# An antibody Fv against ribosomal protein uS17

The target is small ribosomal subunit protein uS17 from Mycoplasma mobile: MQERINRRKALTGVVVSDKSSKTIVVAVDTFKKDPLYQKRFKSTKKFAAHDEKEEAQMGDIVKIVGTRPLSKTKFFRLEKIRQRAKEGKGSE

The starting Fv, with heavy (H:) and light (L:) chains each numbered sequentially and target residues left unprefixed, is: VH: EVKLEESGGGLVQPGGSMKLSCVASGFTFEYRYMNWVRQSPEKGLDWVAEIRSKGLDYVTHYAESVKGRFTISRDDSKNSVYLQMNNLRPEDTGIYYCTPYYKRRSYWGQGTLVTVSA VL: DVVMTQTPLSLPVSLGDQASISCRSSQSLVDSDGDTNLHWFLQKPGQSPKLLIYKVSKRASGVPERFSGSGSGTDFTLKISRVEAEDLGVYFCSQISEESWTFGGGTKLEIK

Modelled complex:
Amino acid sequence: MQERINRRKALTGVVVSDKSSKTIVVAVDTFKKDPLYQKRFKSTKKFAAHDEKEEAQMGDIVKIVGTRPLSKTKFFRLEKIRQRAKEGKGSE
Amino acid sequence: EVKLEESGGGLVQPGGSMKLSCVASGFTFEYRYMNWVRQSPEKGLDWVAEIRSKGLDYVTHYAESVKGRFTISRDDSKNSVYLQMNNLRPEDTGIYYCTPYYKRRSYWGQGTLVTVSA
Amino acid sequence: DVVMTQTPLSLPVSLGDQASISCRSSQSLVDSDGDTNLHWFLQKPGQSPKLLIYKVSKRASGVPERFSGSGSGTDFTLKISRVEAEDLGVYFCSQISEESWTFGGGTKLEIK
């Protein structure tokens, strides 16, 4: 019996919230074509994603992927951090 | 190196107004929620206000004791957060710190003293 | 609003003693993922507050093992197994929610 491999929806964006436990909010820019002007314009959507290990922080650029629903609004999970935000380290 | 420098404090009469400033460096300021927290010997630490990032439409939250009197704002181009304080009361006296929200660490400035007294 | 109540307000100790500080919240601090959002800060004399313990029991970077946190729901404890001079100062418990940040009244750890 062949195993079915489903392709998960993948999105890249910037983390705009990490305040909730194990949840990040990711702002994802998309570009849509205006049918009247034949030009692309930016549209930004926010997605809640699960971050089990709490690895991501505000300002990180991350990849999130679709997953089984984890709550009413959380249908994505953190897959990887593509670029870290500048993280403050004091001279302590 | 993270640095936070509060300024604008001083002596003010009850009913007066004052605006505090905080200049930040050493981290990606535009993505961080910023907070004001005050401290007095009588009340200890007392959170005042939060302002979120542009990505969350600069949403604000206030402690009940300051709602309607204080306004938090920010200017990301200057790495600065502000606190406009109106109708000041003696119980608003204290050292005011600005601090970015982090889950696992903290950074606070040295604070600026506000004294509300006749 | 969440109210955080600390006891004692002042805790005199001798160096080398064990110290224990209690914090009670007016409502459960457990979130929907099962995490408990209770934190501890230490303010040493002349300094700004610094994070000591996060999520009940996790030590912040550089915090010695003599500090331990415990508790659940609404009742929490910070313990210092052997107090050293650098541990003196005021300890605050804290909760941070989506809409508010609340501190306990503080416990001053001082020499007898």
């Amino acid at each position: 019996m062949q195993e079915r491999i489903n392709r998960r929806k993948a999105l890249t964006g910037v983390v705009v919230s990490d305040k909730s436990s194990k949840t990040i909010v990711v702002a994802v820019d998309t570009f849509k074509k205006d049918p009247l002007y034949q030009k692309r314009f930016k549209s930004t959507k926010k997605f809640a994603a699960h971050d089990e290990k709490e690895e991501a922080q505000m300002g990180d650029i991350v990849k999130i992927v679709g997953t089984r629903p984890l709550s009413k609004t959380k249908f994505f999970r953190l897959e990887k951090i593509r670029q870290r935000a500048k993280e403050g380290k004091g001279s302590e | 190196e993270v640095k936070l420098e509060e300024s604008g404090g001083g002596l003010v009469q009850p009913g007066g107004s004052m605006k505090l400033s905080c200049v930040a460096s050493g981290f990606t300021f535009e993505y961080r929620y910023m907070n004001w927290v005050r401290q007095s010997p009588e009340k200890g630490l007392d959170w005042v206000a939060e302002i979120r990032s542009k990505g969350l439409d600069y949403v604000t939250h206030y402690a009940e004791s300051v709602k309607g009197r204080f306004t938090i704002s920010r200017d990301d181009s200057k790495n600065s957060v502000y606190l406009q304080m109106n109708n000041l009361r003696p119980e608003d006296t204290g050292i005011y710190y600005c601090t970015p929200y982090y889950k696992r660490r903290s950074y606070w400035g040295q604070g600026t003293l506000v004294t509300v007294s006749a | 609003d969440v109210v955080m109540t600390q006891t004692p307000l002042s805790l005199p100790v001798s160096l080398g003693d064990q110290a224990s500080i209690s914090c009670r919240s007016s409502q459960s601090l457990v979130d929907s993922d099962g995490d408990t959002n209770l934190h501890w800060f230490l303010q040493k004399p002349g300094q700004s507050p610094k994070l000591l313990i996060y999520k009940v029991s996790k030590r912040a970077s550089g915090v010695p093992e003599r500090f331990s946190g415990s508790g659940s729901g609404t009742d929490f404890t910070l313990k210092i197994s052997r107090v050293e001079a650098e541990d003196l100062g005021v300890y605050f418990c804290s909760q941070i929610s989506e809409e508010s940040w609340t501190f306990g009244g503080g416990t001053k750890l001082e020499i007898k």

Every structure here, and every gain, loss or tie in binding, is computed rather than measured.

## The heavy-chain loops around Val16, Lys19 and Met58

The first candidate puts glycine in place of H:Phe27, isoleucine in place of H:Leu56 and threonine in place of L:Asp31. The original residues respectively graze Lys86 and Gly88, rest on Val16 and hydrogen-bond to Ser21. The takeaway is that predicted binding deteriorates sharply. No reliable pose emerges, and the changes cannot be judged separately.

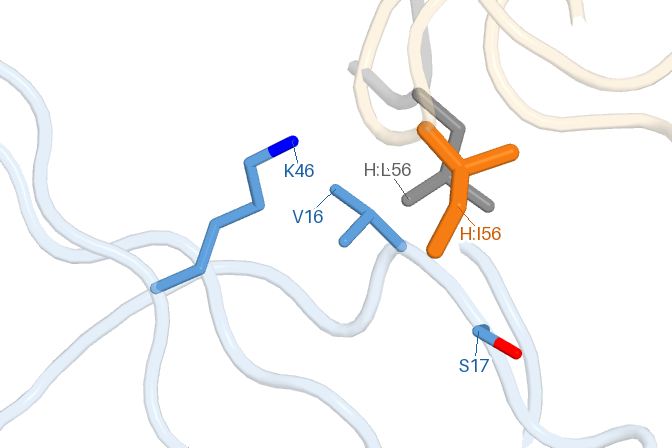
Isoleucine in place of H:Leu56 near Val16, Ser17 and Lys46, with the old side chain gray, the new one orange and the target blue. These views use one predicted model apiece and draw its polar contacts as dashes; the text goes by what most predictions agree on, which may be fewer bonds.

Next come glutamate in place of H:Arg52, which lies near the like-charged Lys19, and asparagine in place of H:Tyr101, which packs against Lys19 and Met58. The modelled hold is much looser, with no dependable pose. Glutamate ought to complement lysine, but losing the aromatic surface, or some structural role of the arginine, may outweigh that.

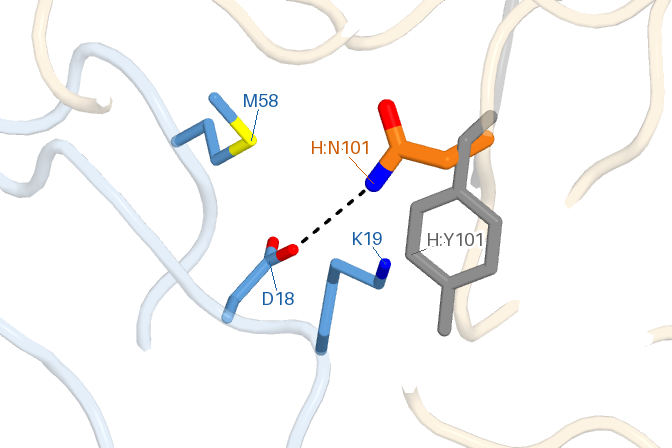
Asparagine in place of H:Tyr101, near Asp18, Lys19 and Met58.

H:Arg32 hydrogen-bonds to Gln57 and leans on Met58. Threonine in its place presumably makes the binder far inferior to the starting design. The complex no longer settles, perhaps because threonine cannot reproduce arginine's long chain and hydrogen-bonding tip.

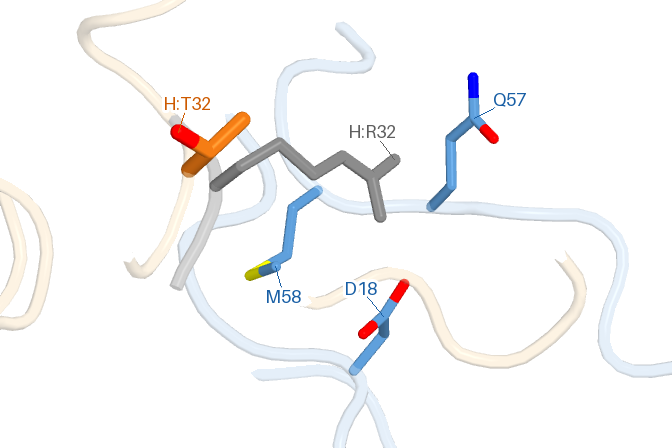
Threonine in place of H:Arg32, near Asp18, Gln57 and Met58.

Another candidate tries tyrosine in place of H:Arg32, the same partner of Gln57 and Met58. Predicted binding falls steeply, and the pose is uncertain. Bulk and a hydroxyl apparently do not substitute for a flexible, charged side chain.

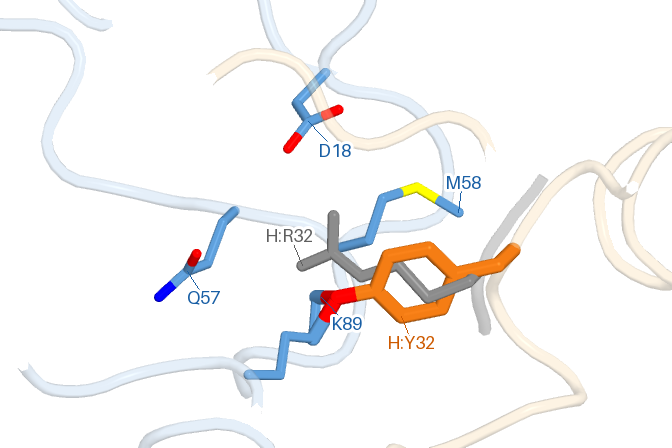
Tyrosine in place of H:Arg32, near Asp18, Gln57, Met58 and Lys89.

The next combines aspartate in place of H:Thr28, histidine in place of H:Tyr31 and lysine in place of H:Arg104. The threonine brushes Ala85 and Lys86, the tyrosine covers Val14 and Gly59, and the arginine holds Glu54 through packing, a salt bridge and a hydrogen bond to its backbone. The computed grip is tighter, and all three changes are carried forward.

H:Asp28 now packs against Ala85 and Lys86, forming a backbone-to-backbone hydrogen bond with the latter. H:His31 preserves the tyrosine's contacts, while H:Lys104 keeps only the bond to Glu54's backbone. Closer engagement of the target's lysine-rich tail may help, though no change is tested alone.

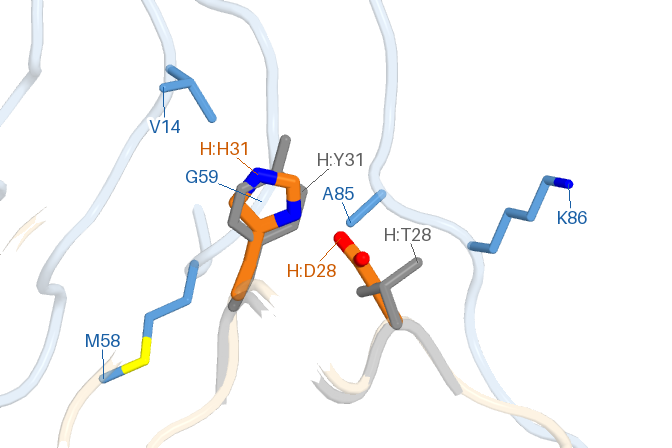
Aspartate in place of H:Thr28 and histidine in place of H:Tyr31, with Val14, Met58, Gly59, Ala85 and Lys86.

H:Tyr33 hydrogen-bonds to Ser17 and lies against Lys19 and Met58. Phenylalanine in its place is predicted to bind better than the best design so far, and is kept. The ring packs against all these residues, and elsewhere L:Asp33 gains a salt bridge to Lys74. The hydroxyl seems dispensable: burying a polar group costs its bonds to water, which the bond to Ser17 may not repay.

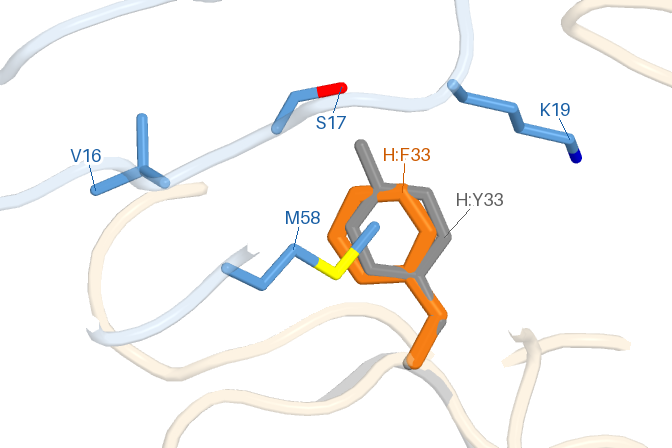
Phenylalanine in place of H:Tyr33, with Val16, Ser17, Lys19 and Met58.

## The flanks at Lys46, Ser21 and Glu54

The following candidate has aspartate in place of H:Ser53, tyrosine in place of H:Leu56 and phenylalanine in place of L:Glu98. The serine skims Val16, the leucine packs against Val16 and Lys46, and the glutamate hydrogen-bonds to Ser20. Modelled binding deteriorates greatly, leaving no trustworthy pose. Charge beside a valine, crowding or the lost hydrogen bond could each contribute.

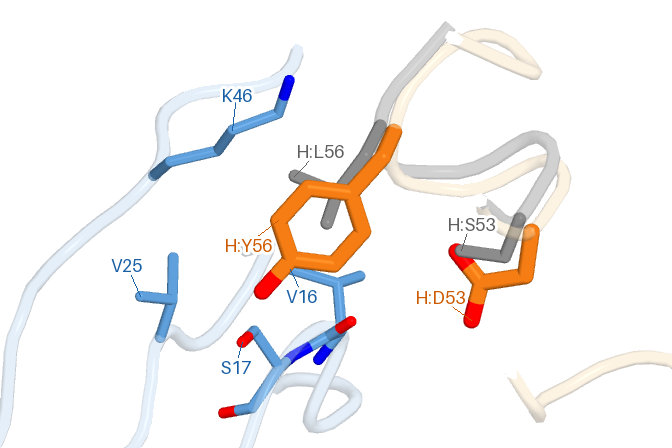
Tyrosine in place of H:Leu56 and aspartate in place of H:Ser53, overlaid on the earlier pose near Val16, Ser17, Val25 and Lys46.

Now leucine goes in place of H:Gly26, which lightly contacts the tail from Lys86 to Lys89, and glutamine in place of L:Lys55, which forms a salt bridge with Glu54. The expected hold is far looser, and the model finds no convincing arrangement. Glutamine forfeits the charge pairing, while leucine may restrict a backbone that needs glycine's freedom.

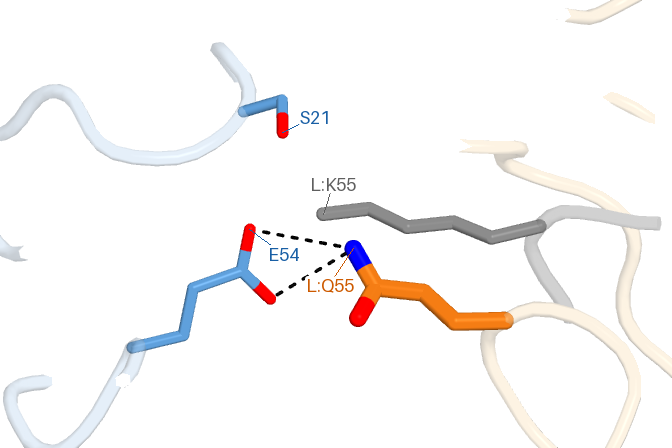
Glutamine in place of L:Lys55, near Ser21 and Glu54.

Another candidate places tyrosine at H:Phe27, which grazes Lys86 through Gly88. It also has glutamate in place of both H:Asp57, salt-bridged to Lys46, and L:Asp31, hydrogen-bonded to Ser21. These changes presumably leave it well below the best design so far. Without a credible pose the cause is unclear, although longer acids can preserve charge while misplacing it.

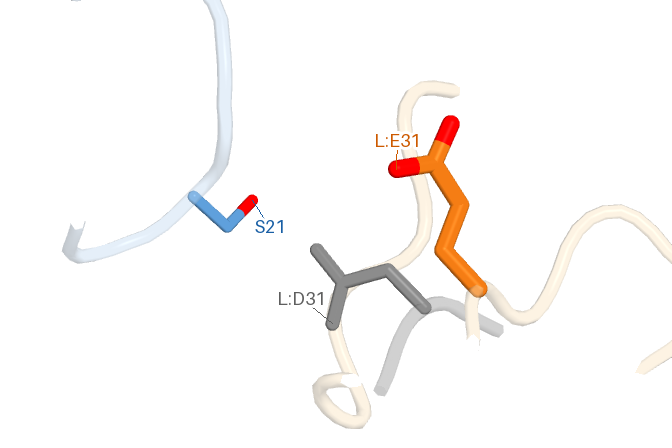
Glutamate in place of L:Asp31, overlaid on the earlier pose beside Ser21.

## The surroundings of Lys19

Methionine in place of H:Arg52 removes the positive charge next to Lys19. Predicted binding drops heavily, and no pose is well defined. The contacts do not explain this. Since the glutamate-containing candidate also fares poorly, arginine may support the binder's own structure, perhaps through nearby H:Glu50.

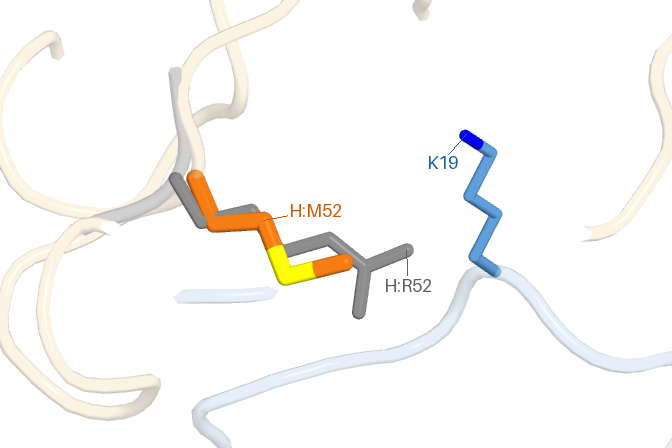
Methionine in place of H:Arg52, overlaid on the earlier pose beside Lys19.

Next are methionine in place of H:Phe33, which packs against Ser17, Lys19 and Met58, and serine in place of L:Glu98, the hydrogen-bond partner of Ser20. The computed hold is much weaker, with the binder's placement unresolved. Methionine lacks a flat face and serine has less reach, so either could be responsible.

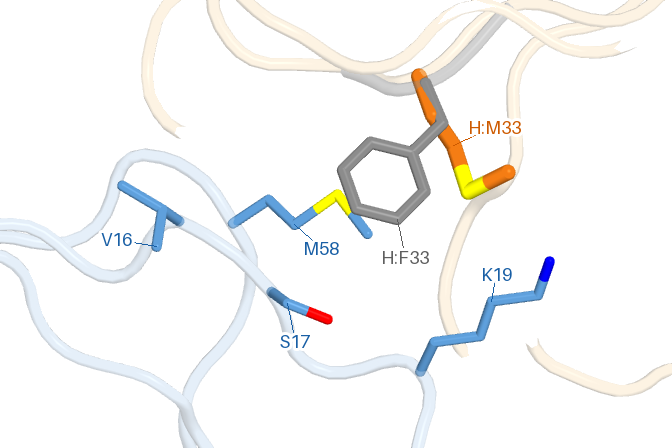
Methionine in place of H:Phe33, overlaid on the earlier pose with Val16, Ser17, Lys19 and Met58.

A further candidate has lysine in place of H:Arg32, which engages Gln57 and Met58, and alanine in place of L:Ser97, which makes a backbone hydrogen bond with Lys19. It is predicted to be far inferior to the best design so far. The binder shifts, neither new residue keeps a consistent target contact, and the L:Asp33 bridge to Lys74 disappears. Positive charge alone may be insufficient at H:32, though the alanine confounds that reading.

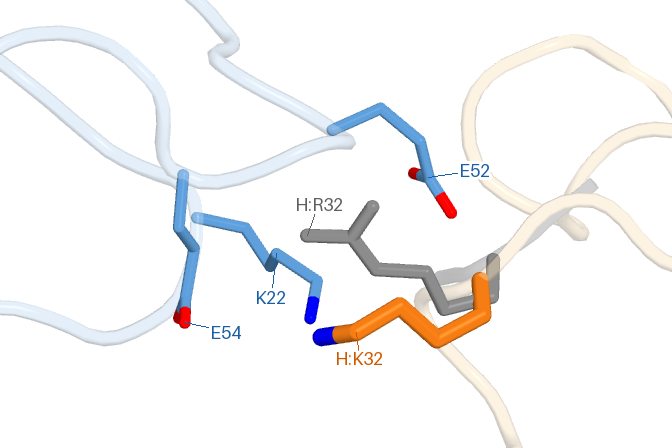
Lysine in place of H:Arg32, with the old binder overlaid on the new pose near Lys22, Glu52 and Glu54.

Isoleucine in place of H:Phe33 alters only the side chain lying against Ser17, Lys19 and Met58. Modelled binding declines severely and yields no reliable pose. Together with the tyrosine and methionine results, this suggests that the site needs a flat ring as well as hydrophobicity.

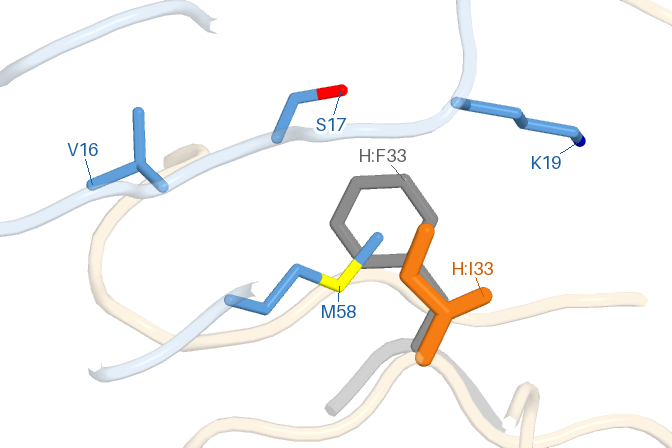
Isoleucine in place of H:Phe33, overlaid on the earlier pose with Val16, Ser17, Lys19 and Met58.

## The light-chain edge and the Gln57 side

The next candidate puts methionine in place of L:Asn37, which just reaches Ser21, and tyrosine in place of L:Ser61, which has no persistent target contact. The predicted hold is tighter, and both are carried forward. L:Met37 brushes Lys19 and Ser21, while L:Tyr61 makes no lasting contact. L:Asp31 loses its hydrogen bond to Ser21, and L:Asp35 no longer sits close to the like-charged Glu54. Eased repulsion may contribute, but the contacts explain little and neither change is isolated.

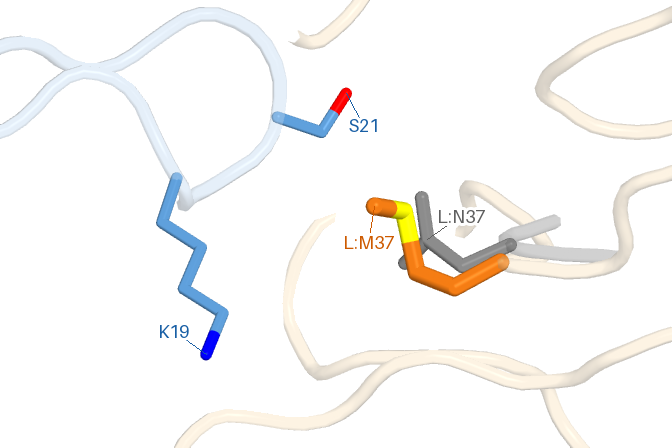
Methionine in place of L:Asn37, near Lys19 and Ser21.

Lysine in place of H:Arg32, again at Gln57 and Met58, now accompanies aspartate in place of H:Gly55, which skims Val16 and Lys46. The pair presumably binds far less well than the best design so far. In a shifted pose, H:Lys32 forms a salt bridge with Glu87, and H:Asp55 packs against Val16 and makes a backbone hydrogen bond with Lys46. H:Asp28 stops packing against Ala85. The new contacts apparently fail to compensate for those displaced.

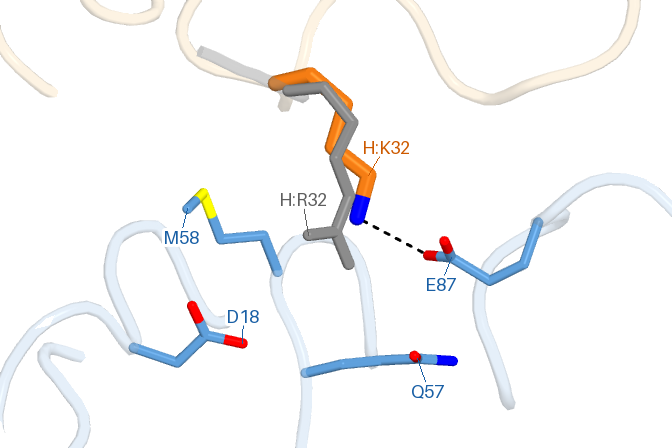
Lysine in place of H:Arg32, with Asp18, Gln57, Met58 and Glu87.

Leucine in place of L:Ser97 changes the residue that makes a backbone hydrogen bond with Lys19. Computed binding deteriorates markedly. The binder moves, and the leucine only grazes Lys19. A side chain can evidently disturb a backbone bond, and since the alanine-containing candidate also shifts, serine's hydroxyl may matter alongside its small size.

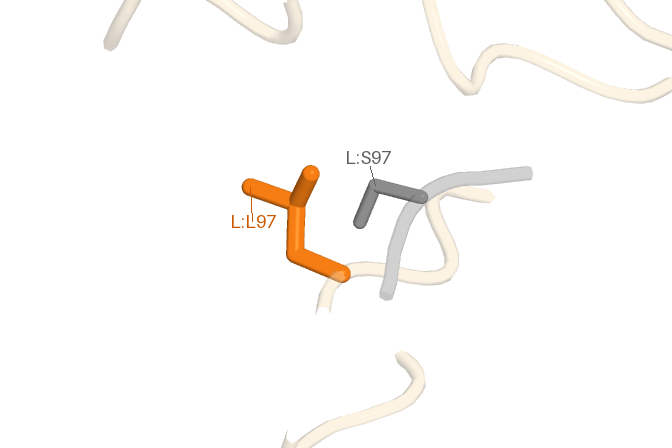
Leucine in place of L:Ser97, with no target residue close enough to be drawn.

## The interface as a whole

The best design overall carries H:Asp28, H:His31, H:Phe33, H:Lys104, L:Met37 and L:Tyr61. It has a confidently modelled interface and is predicted to bind far better than the start.

Its sequence is: VH: EVKLEESGGGLVQPGGSMKLSCVASGFDFEHRFMNWVRQSPEKGLDWVAEIRSKGLDYVTHYAESVKGRFTISRDDSKNSVYLQMNNLRPEDTGIYYCTPYYKKRSYWGQGTLVTVSA VL: DVVMTQTPLSLPVSLGDQASISCRSSQSLVDSDGDTMLHWFLQKPGQSPKLLIYKVSKRAYGVPERFSGSGSGTDFTLKISRVEAEDLGVYFCSQISEESWTFGGGTKLEIK

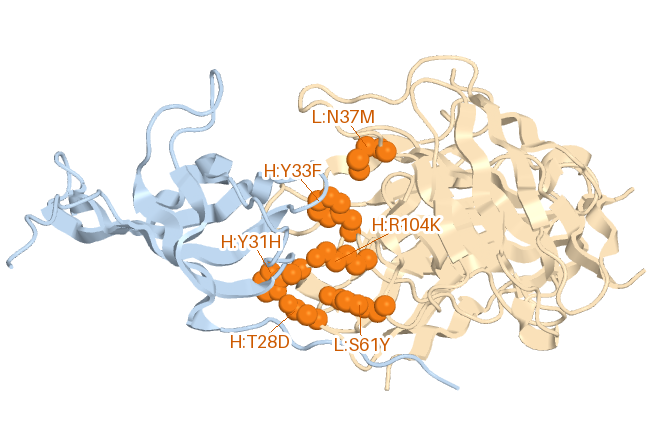
The final complex, with the target pale blue, the binder pale orange and side chains that differ from the start as orange spheres.

The predictions favor aromatic packing against Lys19 and Met58, supplied by H:Phe33 and H:Tyr101, with H:Glu50 pairing with the lysine's charge. They favor arginine at H:32 for Gln57 and Met58, arginine at H:52 despite its like-charged neighbor, and serine at L:97.

Around this center, the modelled complex meets Glu54 with the positive H:Lys103 and L:Lys55, Ser20 and Ser21 with the hydrogen-bonding acids L:Glu98 and L:Asp35, and Val16 with the nonpolar H:Leu56. H:Val2, H:Asp28 and H:Tyr107 engage the tail through packing and backbone bonds. Many of these preferences remain tentative, because the positions are changed only in groups or not at all.

The predictions argue against aliphatic side chains at H:33, bulk at L:97 and replacing either arginine, even where doing so appears to relieve repulsion or add a salt bridge.